A phenylalanine on a β-strand is the landmark of this site on YjbL, a UPF0738 protein from Bacillus subtilis. Our starting nanobody covers it with CDR2 and framework residues, while CDR3 pairs with a target strand.

Target: MQNRIEILNATLSDDQLRLACQTEGNEAERKPSGQMLVDSDHFAFVYILELADSFEYVIIKEHVWPELKQAHAQKIPVVLEAGDQTIELAGLHEELEYLLENIKDNANYGEEMEEKVKRVFL

Starting nanobody: EVQLVESGGGLVQPGRSLTLSCAASGFTSDPRLTGWYRQAPGKQRELVAAILGGNTYYADSVKGRFTISRDNAKNSIYLQMNSLRPEDTALYYCAANDGGDIQLYWGQGTQVTVSS

Structure prediction before any mutation:
């Protein structure tokens, strides 16, 4: 299994969208990369964290997308709670905007991914 | 079909330099993530250096000694490795995604051995 953090739930407030995850006691120092990718096979947006000698992937699956859409519409900061670390996912809204445009009418992501994104974000 | 072919590995003495090359082809969209990873015997594959969204990233263990670069005209990715140490001994892999999708494609690897 690659260095993956799956988001368990999301809580939206006036000031932030808080993403809760389980890190299994991993205390590695995490740094936001400012970059996102798409996992079209698992219908997820992926935010990349930097570790000392690897990347760690924050997996944002469909059950989080409604809250993510609301946060994105108002550019509310998205924050990851990973153990005792609180990490703002800097650059997320810029990257999400780019990915949403790039998925539109792009065969590389597959029709099902495009349909799911359109249903929630458009 | 995506193909990545590494070259430039070899046996070198500590303190010497090597340049690794990766010839890339078959992508349908420009990669957002390209990089070099390495795996020493009995260890997990680890990131060495990457270009992600136009920014470069280096593992702390190689920072200041290694330089990643990309030549878009040649569809090639390079790793300049200076001041090599025995602990840099590993099989080095080139990796890249196709466009914005997280799926990484890998080459078969090129061996770097740093020994007296």
């Amino acid at each position: 299994m690659q260095n993956r953090i799956e988001i368990l739930n999301a809580t939206l407030s006036d000031d932030q969208l808080r993403l809760a995850c389980q890190t299994e006691g991993n205390e590695a120092e995490r740094k936001p990369s400012g970059q996102m990718l798409v996992d079209s096979d698992h219908f997820a947006f992926v935010y990349i964290l930097e570790l000392a000698d690897s990347f760690e992937y924050v997996i944002i699956k469909e059950h989080v997308w409604p809250e993510l859409k609301q946060a994105h519409a108002q550019k509310i900061p998205v924050v990851l709670e990973a153990g005792d670390q609180t990490i703002e996912l800097a650059g997320l809204h810029e990257e999400l905007e780019y990915l949403l445009e790039n998925i539109k009418d792009n065969a590389n992501y597959g029709e099902e991914m495009e349909e799911k994104v359109k249903r929630v974000f458009l | 079909e995506v193909q990545l072919v590494e070259s430039g590995g070899g046996l070198v003495q500590p303190g010497r330099s090597l340049t690794l090359s990766c010839a890339a082809s078959g992508f349908t969209s420009d990669p957002r993530l390209t990089g070099w990873y390495r795996q020493a015997p009995g260890k997990q594959r680890e990131l060495v250096a990457a270009i992600l969204g136009g920014n470069t990233y280096y593992a702390d263990s190689v920072k200041g000694r290694f330089t990643i670069s990309r030549d878009n005209a040649k569809n090639s990715i390079y790793l300049q490795m200076n001041s090599l140490r025995p602990e840099d001994t590993a099989l080095y892999y080139c990796a890249a995604n196709d466009g914005g999708d997280i799926q990484l494609y890998w080459g078969q690897g090129t061996q770097v051995t740093v020994s007296s």

All structures and binding changes here are computed, not measured. Numbering is sequential along each chain rather than by an antibody scheme.

## Variant 1: L52T

With L52T in place, the binder is predicted to underperform the starting design. Leu52 in CDR2 lies against the target's Gln35 and Ile48, whereas threonine touches the landmark Phe55 instead. The shorter, more polar side chain probably covers this patch less well, and leucine stays.

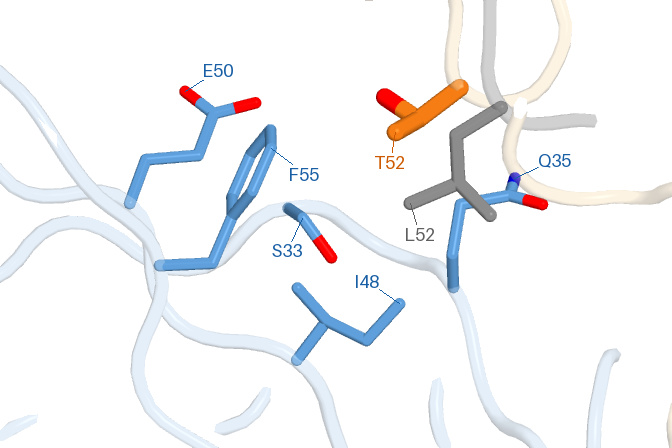
L52T, with the old side chain gray, the new one orange, and target residues including Gln35, Ile48 and Phe55 blue. Dashes in these pictures mark polar contacts in a single prediction; the description keeps to bonds found in a majority of the models.

## Variant 2: R32K, D101G, I102F

With these swaps, the binder is expected to bind slightly more tightly. Lys32 keeps arginine's salt bridge to target Glu95 and hydrogen-bonds to the Met36 backbone, while Gly101 gives up the bond to target Ser40. Phe102 takes isoleucine's place against the target's Leu37, Val46 and Tyr57. No swap can be credited alone, and all three enter the current lead.

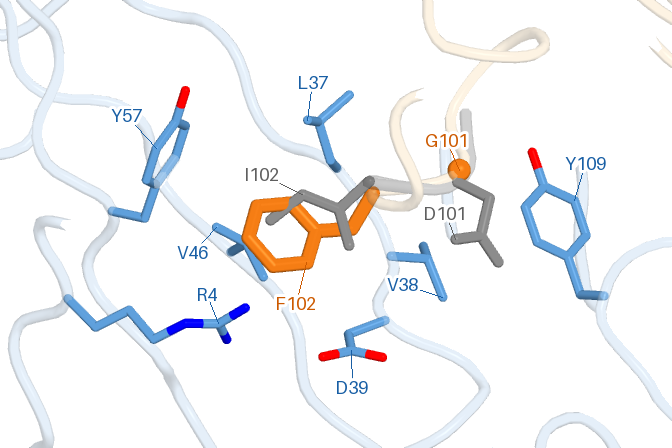
I102F and D101G near target Leu37, Val46 and Tyr57.

## Variant 3: L33V, F102K

Predicted binding after L33V and F102K is far worse than the current lead's. Leu33 normally touches target Phe55, and Phe102 sits in a largely hydrophobic patch. Burying lysine there is plausibly costly, but the variant has no reliable pose to inspect.

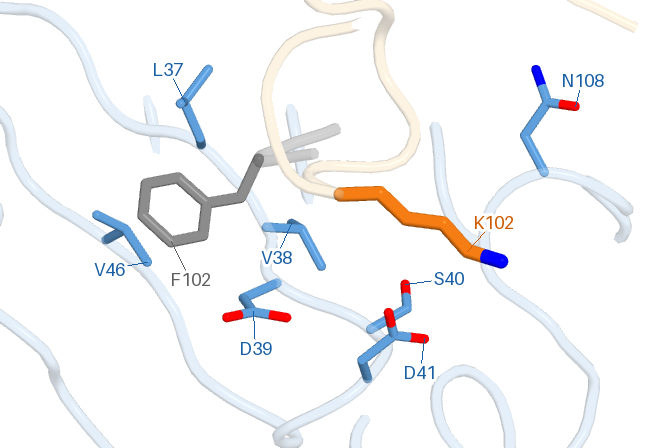
F102K near target Leu37, Asp39 and Val46.

## Variant 4: G100S, G101E

Should these CDR3 swaps be adopted, we'd expect the target to be held far more tightly. Ser100 keeps glycine's backbone bond to target Val38, Glu101 restores a hydrogen bond to target Ser40, and Phe102 now reaches target Ile59. Replacing two glycines may also steady the loop. Both swaps carry forward.

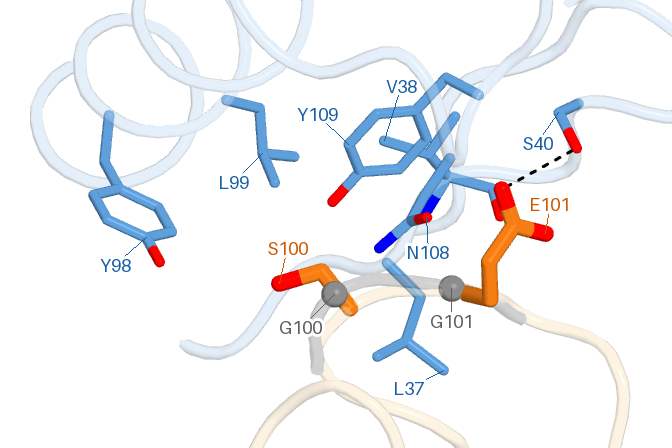
G100S and G101E near target Val38 and Ser40.

## Variant 5: Y57K

With Y57K in place, modelled binding rises slightly. The binder's tyrosine hydrogen-bonds to target Glu50. Lysine makes that a salt bridge, bonds to the target backbone at Leu51 and Ala52, and still lies against Phe55. A positive charge seems to suit this acidic corner, and Lys57 joins the current lead.

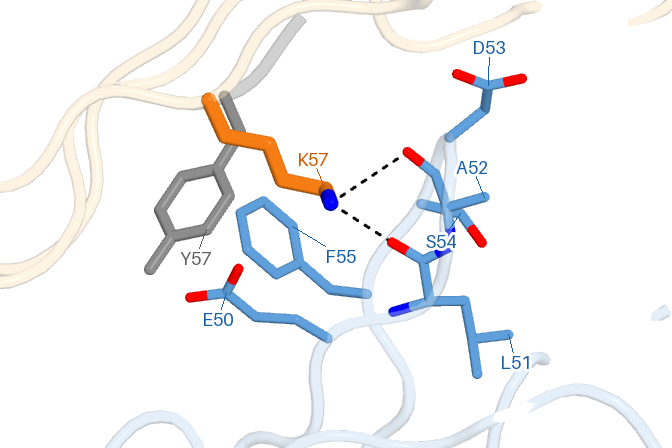
Y57K near target Glu50, Leu51, Ala52 and Phe55.

## Variant 6: K32M, Q103K

For this variant, we'd expect weaker binding than the current lead's. Met32 still touches target Leu37 but cannot make lysine's bonds to Glu95 and Met36. The bridge from Lys57 to target Glu50 also goes. Binder residue 103 has no lasting contact either way, so the lost polar interactions are the likelier cause.

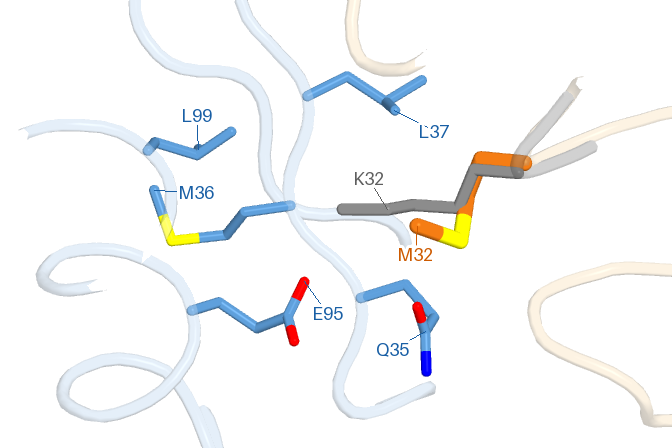
K32M near target Met36, Leu37 and Glu95.

## Variant 7: L52W, S100I

With L52W and S100I, the binder is predicted to fall far short of the current lead. Trp52 loses leucine's contact with target Ile48 and spreads toward Ser33 and Glu50. Ile100 keeps the backbone pairing and adds packing against the target's Tyr98, Leu99 and Tyr109. Despite those additions, the extra bulk may disturb the fit.

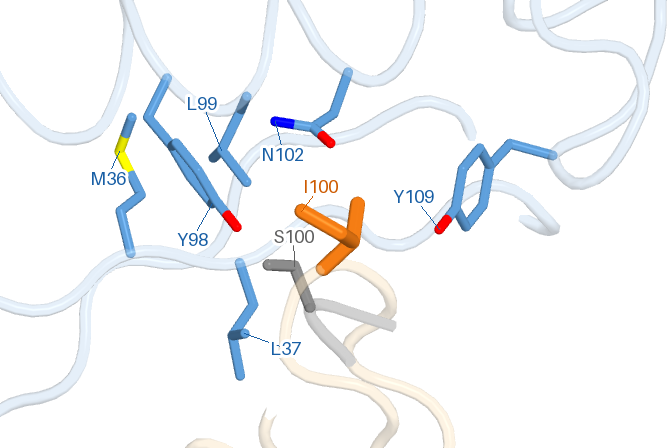
S100I near target Tyr98, Leu99 and Tyr109.

## Variant 8: A50M, S100Y, E101S

With these swaps, the binder is expected to bind less tightly. Met50 touches target Phe55 as alanine does, and Tyr100 gains the target's Tyr98 and Leu99. However, Ser101 drops the bond to target Ser40, and Lys32 loses its bonds to target Met36 and Glu95. Bulk at binder position 100 may be unsettling nearby contacts.

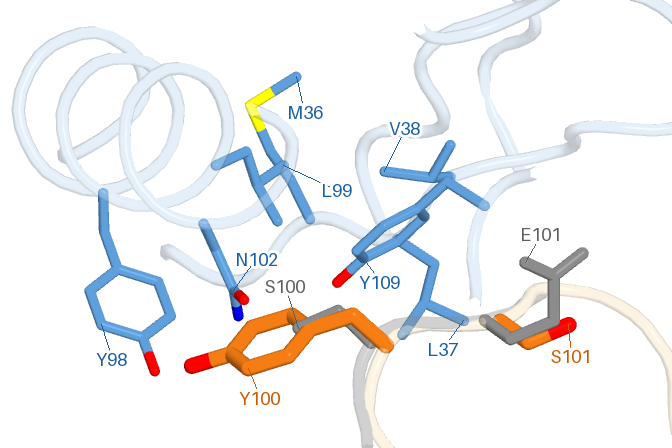
S100Y and E101S near target Val38, Tyr98 and Leu99.

## Variant 9: L33V, L52M, E101Q

Computed binding after these swaps is slightly worse than the current lead's. Val33 and Met52 keep the partners of the leucines they replace. Gln101 leaves target Ser40 for the Asn108 backbone and Tyr109. The small loss has no obvious single source.

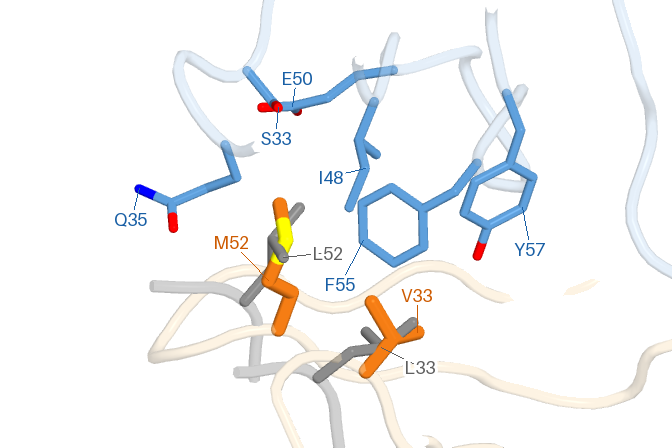
L52M and L33V near target Gln35, Ile48 and Phe55.

## Variant 10: E101D

Should E101D be adopted, the target is predicted to be held about equally tightly. Glu101 bonds to target Ser40 but sits near the acidic Asp39 and Asp41, whereas aspartate only grazes target Val38. Lost bonding and relieved repulsion may cancel. The current lead keeps glutamate.

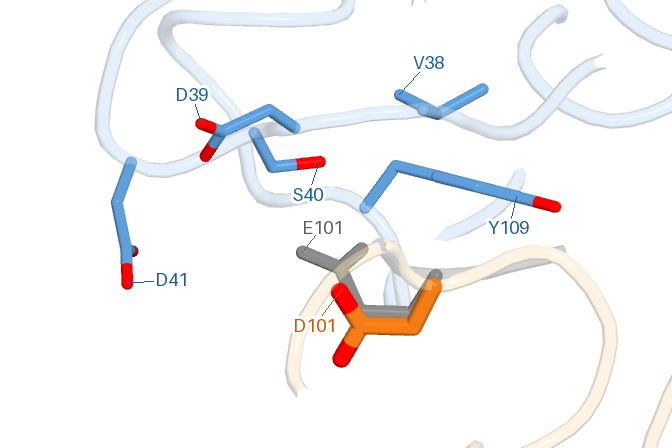
E101D near target Asp39, Ser40 and Asp41.

## Variant 11: A50I, L52Q, N97V

With these swaps in place, predicted binding falls steeply. In the current lead, Ala50 and Leu52 both rest on target Phe55, while Asn97 only brushes target Leu37. Crowding the ring and adding polarity beside it could hurt, but the new pose is too uncertain to tell.

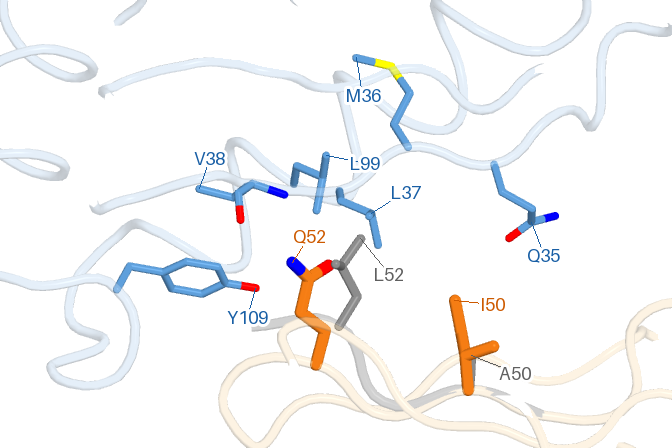
L52Q and A50I, with the old binder laid onto the new pose, near target Met36, Leu37 and Tyr109.

## Variant 12: P31I, F102I, Q103N

Here we'd expect weaker binding than the current lead's. Binder positions 31 and 103 make no persistent contact before or after. Ile102 keeps the backbone bond to target Val38 but loses phenylalanine's reach to Arg4 and Ile59, suggesting that the ring fills this patch better.

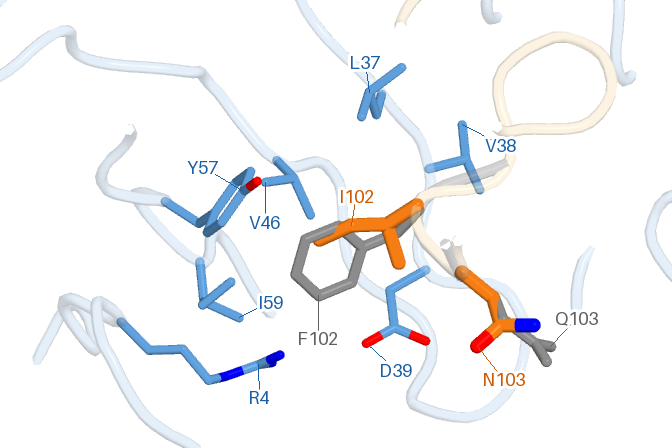
F102I and Q103N near target Arg4, Val46 and Ile59.

## Variant 13: T28L, L33F

With T28L and L33F, the modelled binder underperforms the current lead. Leu28 loses threonine's faint touch on target Asn108, while Phe33 meets target Phe55 as leucine does. Elsewhere, Lys57 loses its bridge to target Glu50 and Phe102 leaves target Ile59, perhaps because the larger ring shifts the binder.

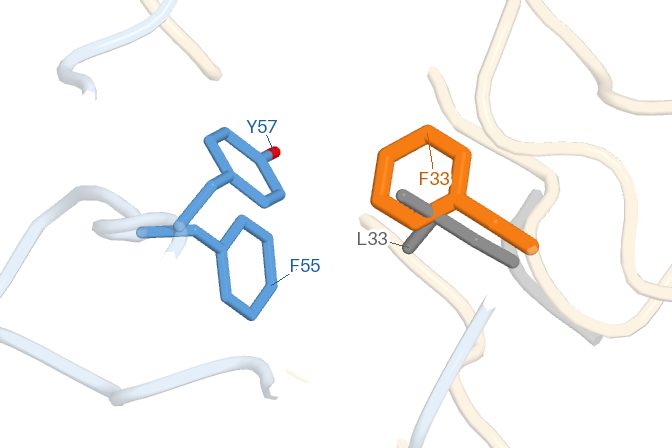
L33F near target Phe55 and Tyr57.

## Variant 14: K32L, A50V, L52H

With these swaps, the binder is expected to bind far less tightly. Leu32 retains only target Leu37, forfeiting lysine's polar bonds. Val50 and His52 still touch target Phe55, and the histidine bonds to Gln35, but binder Leu33 and Leu47 come off the ring. Both disruptions probably contribute.

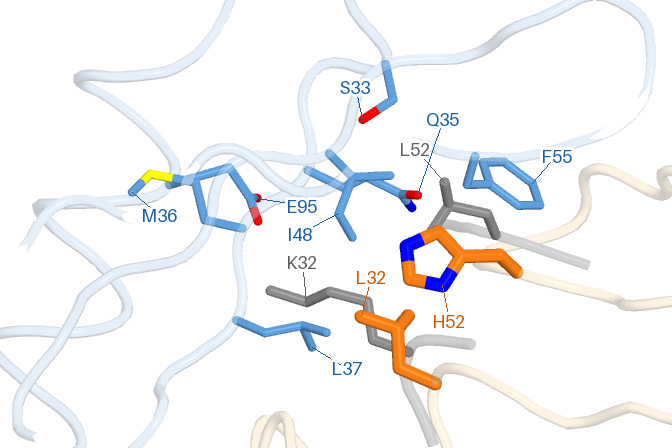
L52H and K32L near target Gln35, Phe55 and Glu95.

## Variant 15: K32M, E101Q

Predicted binding after K32M and E101Q is worse than the current lead's. Met32 preserves packing against target Gln35 and Leu37 but again lacks the bonds to Met36 and Glu95. Gln101 again trades target Ser40 for Asn108 and Tyr109. Their effects cannot be separated here.

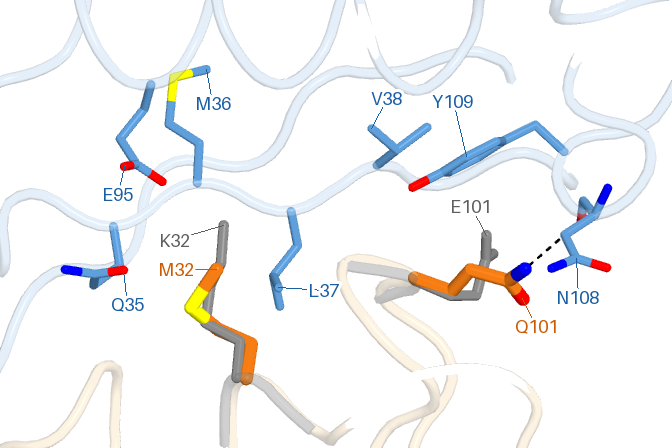
K32M and E101Q near target Glu95, Asn108 and Tyr109.

## Variant 16: K32T, Y58I, E101L

Should these swaps be adopted, we'd expect about the same hold on the target. Thr32 keeps only target Leu37, and Ile58, like tyrosine, hardly engages. Leu101 exchanges the bonds to target Ser40 for packing against Tyr109, which may offset the lost salt bridge at binder position 32. The current lead stands.

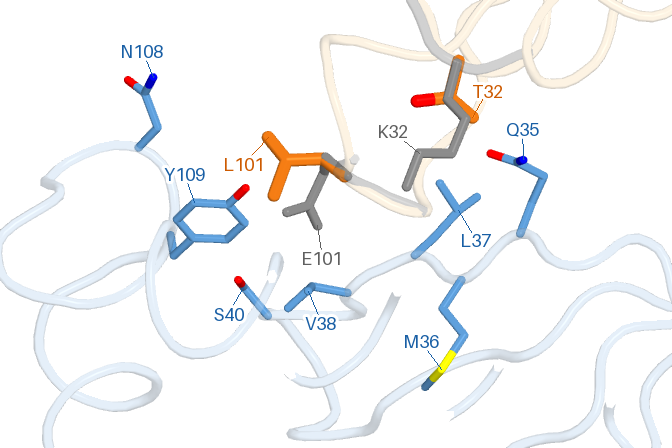
E101L and K32T near target Leu37, Ser40 and Tyr109.

## What the target wants

The best design is variant 5, predicted to bind far better than the start. It carries R32K, Y57K, G100S, D101E and I102F.

Final nanobody: EVQLVESGGGLVQPGRSLTLSCAASGFTSDPKLTGWYRQAPGKQRELVAAILGGNTKYADSVKGRFTISRDNAKNSIYLQMNSLRPEDTALYYCAANDGSEFQLYWGQGTQVTVSS

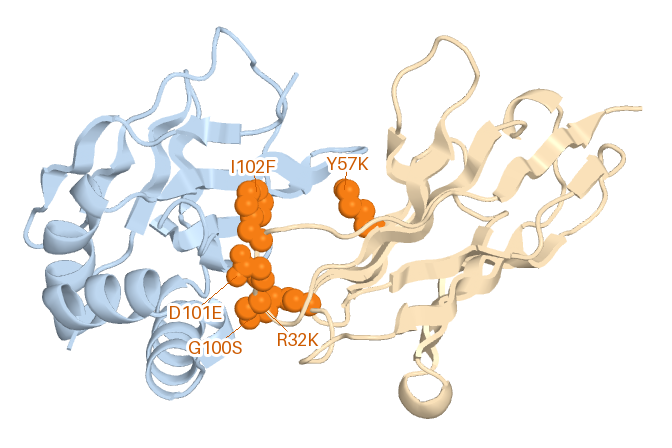
The final complex, with the target pale blue, the binder pale orange, and side chains that differ from the start as orange spheres.

The predictions favor a snug aliphatic cover for target Phe55, made by binder Leu33, Leu47, Ala50 and Leu52. In CDR3 they favor backbone pairing with target Val38, and an aromatic Phe102 against the target's Leu37, Val46, Tyr57 and Ile59. Binder Lys57 and Lys32 complement target Glu50 and Glu95, although one combination loses the latter bridge without penalty.

Binder Ser100 and Glu101 together bring the largest predicted gain, yet position 101 also accepts aspartate, so its bond to target Ser40 appears dispensable. The predictions argue against polar or oversized residues at binder position 52, bulk at 50 or 100, and lysine at 102. Apart from L52T, those warnings rest on combined swaps and remain inferences.